The target is a bacterial signal transduction protein containing cAMP-binding and CBS domains.

Target sequence, possibly a single domain: MMRLKEVLESKKGDPVTVLTTATVADAIRAMSERRVGSVMVPYADGSPAGIFTERDVLRLCAEGRTDFANMSIRPCMTCDITTGQPGDTVSETLSTMTAKRFRHMPVVENGKLVGVVSIGDLVKAKLEETAQEAQALREYIHS

Starting nanobody, numbered sequentially along the chain: QVQLVESGGGLVQPGRSLRLSCAASGYTLEKKNMAWYRQAPGKQRELVASIEPRSDTDYADSVKGRFTISRDNGKNTVYLQMNSLKPEDTAVYYCNVNAGEYWGQGTQVTVSS

In silico complex, binder last:
Amino acid sequence: MMRLKEVLESKKGDPVTVLTTATVADAIRAMSERRVGSVMVPYADGSPAGIFTERDVLRLCAEGRTDFANMSIRPCMTCDITTGQPGDTVSETLSTMTAKRFRHMPVVENGKLVGVVSIGDLVKAKLEETAQEAQALREYIHS
Amino acid sequence: QVQLVESGGGLVQPGRSLRLSCAASGYTLEKKNMAWYRQAPGKQRELVASIEPRSDTDYADSVKGRFTISRDNGKNTVYLQMNSLKPEDTAVYYCNVNAGEYWGQGTQVTVSS
Repeated sequence: MMRLKEVLESKKGDPVTVLTTATVADAIRAMSERRVGSVMVPYADGSPAGIFTERDVLRLCAEGRTDFANMSIRPCMTCDITTGQPGDTVSETLSTMTAKRFRHMPVVENGKLVGVVSIGDLVKAKLEETAQEAQALREYIHS
Repeated sequence: QVQLVESGGGLVQPGRSLRLSCAASGYTLEKKNMAWYRQAPGKQRELVASIEPRSDTDYADSVKGRFTISRDNGKNTVYLQMNSLKPEDTAVYYCNVNAGEYWGQGTQVTVSS
């Protein structure tokens, strides 16, 4: 059974983060440059303070709040976030993300952010697992 | 049902103090970031102060040293203590919960001699 640790090990690069002193413009630039839909905001001790996403940018625009270079990230990020652990399964994590309708799961170990998995990452991992099971069954049948 | 109840606004003279309250019912504030914003006529809504679940705070430069944001999780309430009020502080003040998930209706603060 595949776990978040293995998904994180197969990904390249560190999680995309901005400091708590960052602006919304900094977060947008980070998302654009790294081609990701979210950034994590860690505290100095490495624990997750919040998450900021493309959907948050859309919401701010809809509210007419667009002076991004002068807007601190902290009041604009979501602090009440659901996190996973490296030992959690892909299936359990997908179920949680689907039920709560979010697309990114921060992964925390010993109070520290160690990575982020997207729903796309987990779907890919599940499809690969399913394909491997199907191949093994096919080989058994033809033996 | 979720409700935000703001109180404490009014008309005061320069140099005086007011304390704004935003009490929530129907959900728990403890794990949420909270903020006060203000909007003067013809201007954009601006951040005044914010407080995170771990009680880390942030303030607009124009209010640093005069305003204090605080939270009381036992009362499910966030406060804004506004000291040394100036005419420039005149605005409608809004409570904001969870990065815009909920907004209060606003309370008028008027600082005038």

All structures and binding changes here are computed predictions, not measurements.

## Candidate 1

Which is predicted to bind more tightly, the D58G variant or the starting design? The starting design, which remains the working design. The binder's Asp58, in CDR2, only grazes the target's Ser72 and Arg74, and glycine makes no lasting contact. The binder's Asp56 gains a salt bridge to Arg74, but its Thr57 loses a backbone hydrogen bond to that residue.

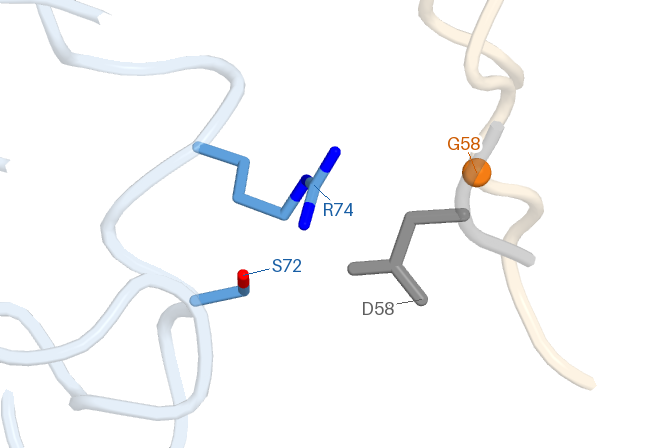
D58G beside target Ser72 and Arg74, with the old side chain gray, the new one orange and target residues blue. Throughout, dashed lines are the polar contacts of just the one model drawn; a bond that most other predictions lack is treated as absent in the text.

## Candidate 2

Is R54A a predicted upgrade? No, a large downgrade. The binder's Arg54, in CDR2, lies against the target's Tyr43, forms a salt bridge with Asp45 and hydrogen-bonds to Ser47. With alanine, the complex cannot be modelled reliably, which suggests that the long, positive side chain is an anchor.

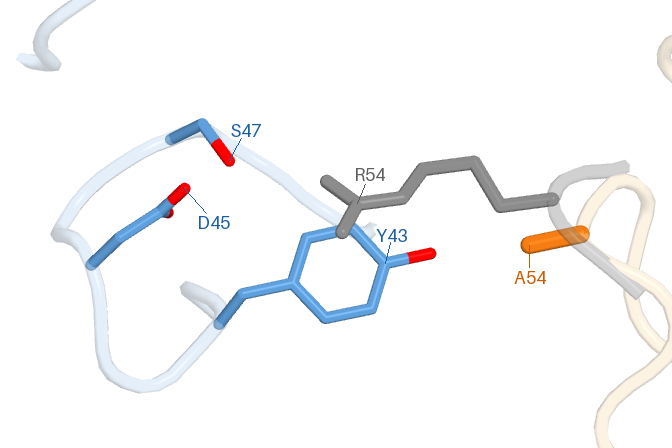
R54A with target Tyr43, Asp45 and Ser47.

## Candidate 3

In what direction, if any, would N98K move predicted binding? Sharply downward. The binder's Asn98, in CDR3, brushes the target's Thr78 and Cys79. Lysine instead forms a salt bridge with the target's Asp56 and rests against Cys76 and Met77. These contacts do not explain the drop, though burying a charge may be costly.

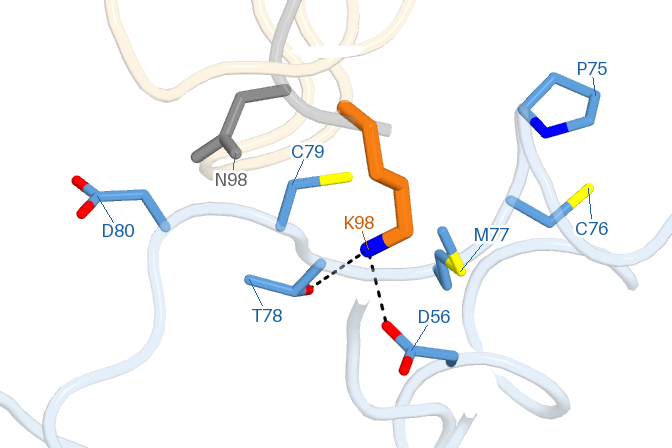
N98K with target Asp56 and the stretch from Pro75 to Asp80.

## Candidate 4

Between the S55G variant and the working design, which is expected to bind more tightly? The variant, which becomes the working design. Neither serine nor glycine at this CDR2 position holds a contact with the target, so contacts offer no explanation. Glycine allows unusual backbone angles and may ease the loop's turn.

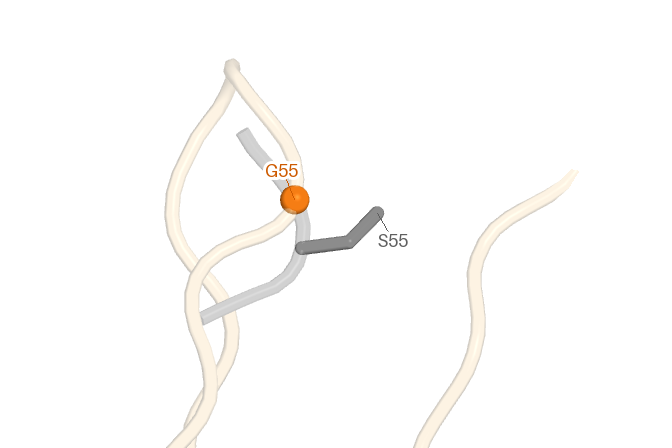
S55G, with no target residue near enough to draw.

## Candidate 5

Is N33Y+E52Q+N96A an upgrade in the predictions? No, a steep downgrade, with no dependable model of the complex. Beforehand, the binder's Asn33, in CDR1, hydrogen-bonds to the backbone of target Arg74 and Met77 and touches Cys79. Its Glu52, in CDR2, bonds to target Tyr43 and Arg74 and touches Met77, while its Asn96, in CDR3, skims target Pro75. Tyrosine may be too bulky at 33, but no single edit can be blamed.

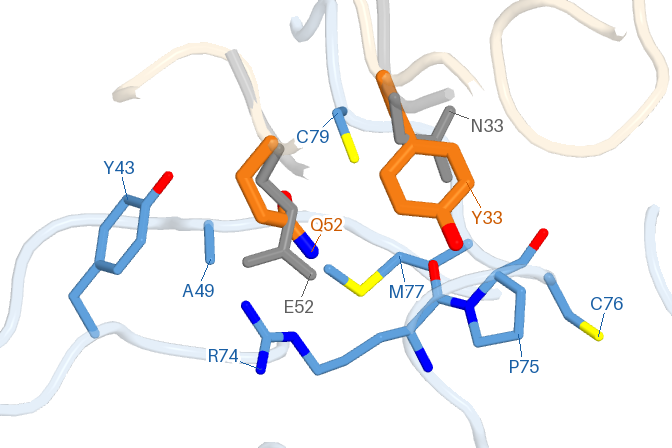
N33Y and E52Q with target Tyr43, Arg74, Met77 and Cys79.

## Candidate 6

Which way, if any, would E52L shift predicted binding? Upward, and the edit is carried forward. The binder gives up Glu52's hydrogen bond to target Tyr43 and salt bridge to Arg74, while leucine nestles against Arg74 and Met77. Its Asp58 takes over the salt bridge, and its Asn98 gains contact with target Thr78 and a hydrogen bond to the Cys79 backbone. Methionine and the arginine's hydrocarbon stem plausibly suit a nonpolar neighbor.

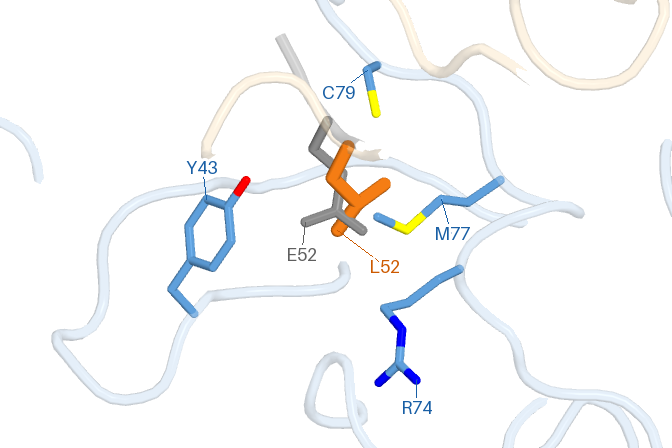
E52L with target Tyr43, Arg74, Met77 and Cys79.

## Candidate 7

Compare T28S+M34L+D56E with the working design: which is predicted to bind more tightly? Neither; they look equivalent, and the edits are dropped. Binder positions 28 and 34, in CDR1, have no stable target contact before or after. In CDR2, Asp56 grazes the target's Tyr43 and Arg74, and glutamate grazes only Tyr43.

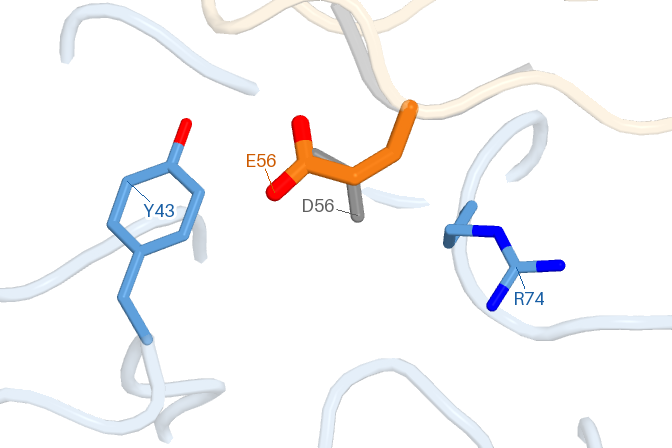
D56E with target Tyr43 and Arg74.

## Candidate 8

Is N98L expected to be an upgrade? No, a downgrade. The binder's Asn98 now sits against target Thr78 and Cys79 and hydrogen-bonds to the Cys79 backbone. Leucine cannot make that bond and only brushes Thr78. The binder's Asn33 also loses a hydrogen bond to the target's Pro75 backbone. Taken with the lysine result, this suggests that 98 suits a compact, neutral, polar residue.

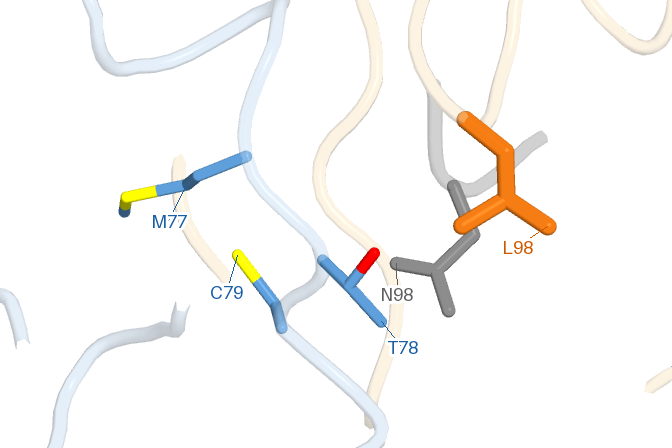
N98L with target Met77, Thr78 and Cys79.

## Candidate 9

Where would D56E alone take predicted binding? It stays about level, and the edit is not kept. Both acids make only glancing contact with the target's Tyr43 and Arg74. A hydrogen bond appears between the binder's framework Gln44 and the backbone of target Gly64, without evident benefit.

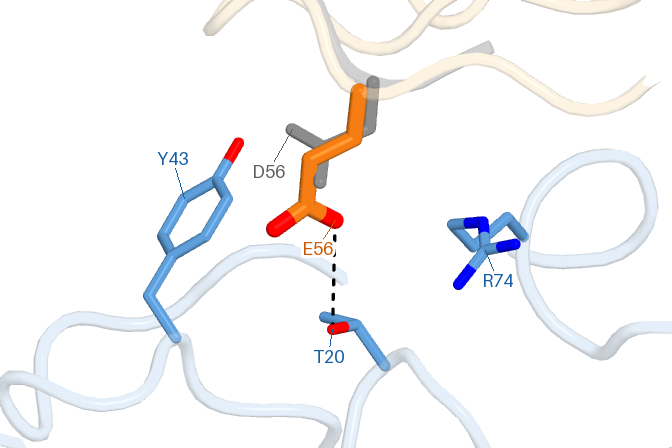
D56E with target Thr20, Tyr43 and Arg74.

## Candidate 10

Which has the tighter predicted binding, the T57R variant or the working design? They look alike, so the working design stands. Threonine and arginine at this CDR2 position both just skim the target's Arg74, suggesting that the side chain matters little.

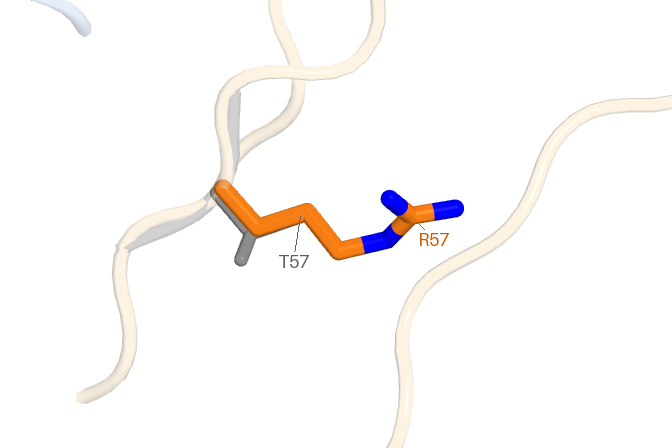
T57R, with no target residue drawn.

## Candidate 11

Does L52N count as a predicted upgrade? No, a major downgrade. Leucine's packing against target Arg74 and Met77 gives way to faint contact with Tyr43 and Arg74. The binder also loses Ser50's contact with target Pro75, Arg54's hydrogen bond to Ser47 and Asn98's contact with Thr78. Asparagine seems to offer neither leucine's nonpolar surface nor glutamate's reach and charge.

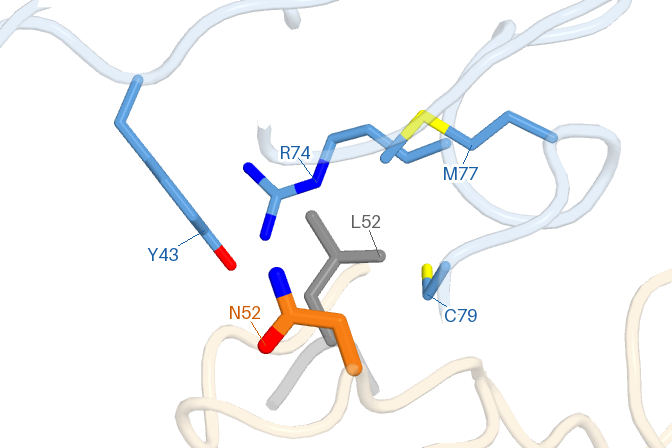
L52N with target Tyr43, Arg74, Met77 and Cys79.

## Candidate 12

In what direction, if any, would S50T+L52V+R54K move computed binding? Downward. These CDR2 residues keep their target partners: Pro75 for Thr50, Arg74 and Met77 for Val52, and Tyr43, Asp45 and Ser47 for Lys54, which adds a backbone hydrogen bond to Tyr43. The binder's Asp56 and Thr57 gain bonds to target Arg74, while its Asn33 loses the one to Pro75. The contacts neither explain the decline nor single out an edit.

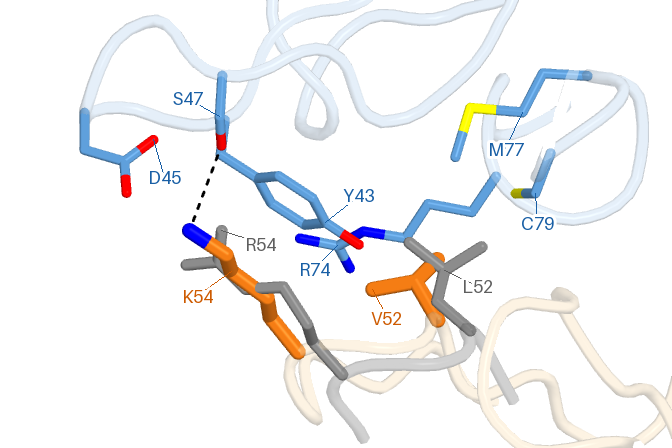
R54K and L52V with target Tyr43, Asp45, Ser47, Arg74 and Met77.

## Candidate 13

Set S50A against the working design: which is modelled as binding more tightly? Neither, and serine stays. Alanine rests on the target's Pro75 just as serine does, so the hydroxyl appears dispensable.

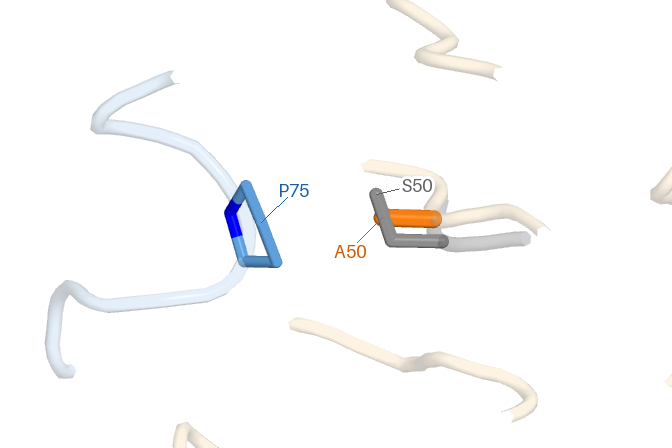
S50A with target Pro75.

## Candidate 14

Is R54K alone a predicted upgrade? No, more of a sidegrade, and arginine stays. Lysine loses the hydrogen bond to target Ser47 but keeps the Tyr43 packing and the Asp45 salt bridge. Reach and positive charge appear to be what count. This also points toward S50T, L52V or the combination as the cause of candidate 12's decline.

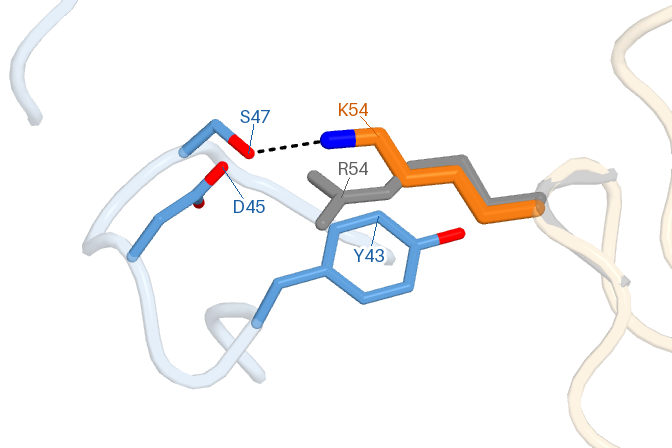
R54K with target Tyr43, Asp45 and Ser47.

## Candidate 15

Which way, if any, would M34A+D56E+D58E move predicted binding? Upward, and all three edits join the working design. The binder's Glu56 now packs against target Tyr43. Its Glu58 stays against Arg74 but trades aspartate's salt bridge for a hydrogen bond to target Ser72. Position 34 still makes no lasting target contact.

Elsewhere, the binder's Lys31 and Thr57 gain backbone hydrogen bonds to target Asp80 and Arg74, respectively. Its Asn33 loses the bond to Pro75, and its Tyr37 and Asn98 lose packing against target Arg65 and Thr78. D56E alone changes little, but the credit cannot be assigned to any one edit.

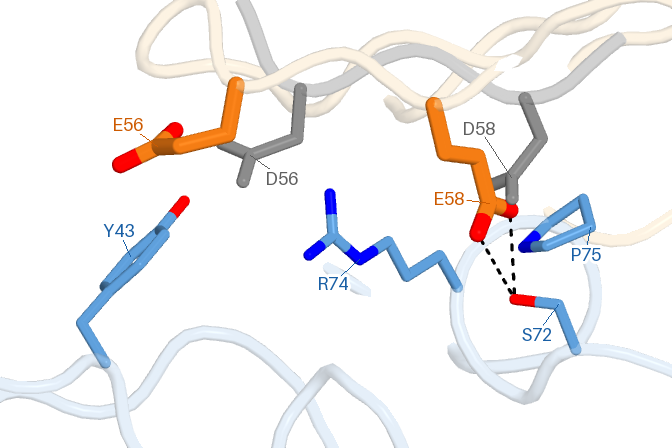
D58E and D56E with target Tyr43, Ser72, Arg74 and Pro75.

## Candidate 16

Compare K31L+N33G+E56Y with the working design: which is expected to bind more tightly? The working design does. In CDR1, Leu31 keeps lysine's packing and backbone bond with target Asp80, and in CDR2, Tyr56 touches target Tyr43 as glutamate does. Gly33, however, loses asparagine's hydrogen bonds to the backbone of target Arg74 and Met77 and only grazes Cys79. That loss is a plausible cause, though the edit is not tested alone.

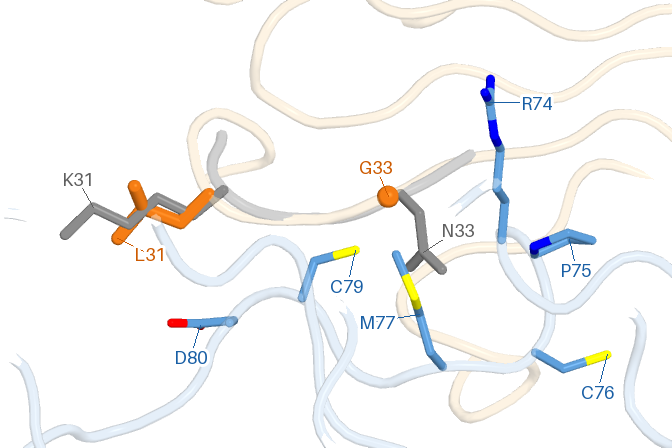
N33G and K31L with target Arg74, Met77, Cys79 and Asp80.

## What the target wants

The best design overall is candidate 15, carrying M34A+E52L+S55G+D56E+D58E. It is predicted to bind far better than the starting design, and its interface is modelled with confidence.

Final sequence: QVQLVESGGGLVQPGRSLRLSCAASGYTLEKKNAAWYRQAPGKQRELVASILPRGETEYADSVKGRFTISRDNGKNTVYLQMNSLKPEDTAVYYCNVNAGEYWGQGTQVTVSS

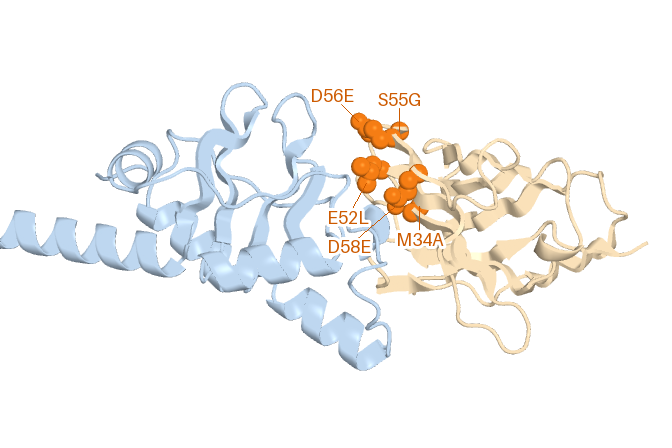
The final complex, with the target pale blue, the binder pale orange and side chains that differ from the start as orange spheres.

The predictions favor a long, positive side chain at binder position 54, reaching across target Tyr43 to Asp45; arginine and lysine both serve. At 52 they favor leucine, packed against target Tyr43, Arg74 and Met77. Asparagine is preferred at 98 and, less certainly, at 33, where its amide can bond to the target's backbone.

Around these, the favored design has glycine at 55, a small residue at 50 against target Pro75, and glutamates at 56 and 58, supported only jointly with Ala34. Binder Lys31 and Lys32 meet target Asp80, Tyr37 meets Arg65, Leu47 meets Pro75, Pro53 meets Cys79, and Ala99 meets Arg59 and Cys76, though none of these positions is tested singly.

The predictions argue against alanine at 54, asparagine at 52, lysine or leucine at 98, and glycine at 58. They also give no reason to chase salt bridges for their own sake, since a well-fitting nonpolar side chain can outdo one.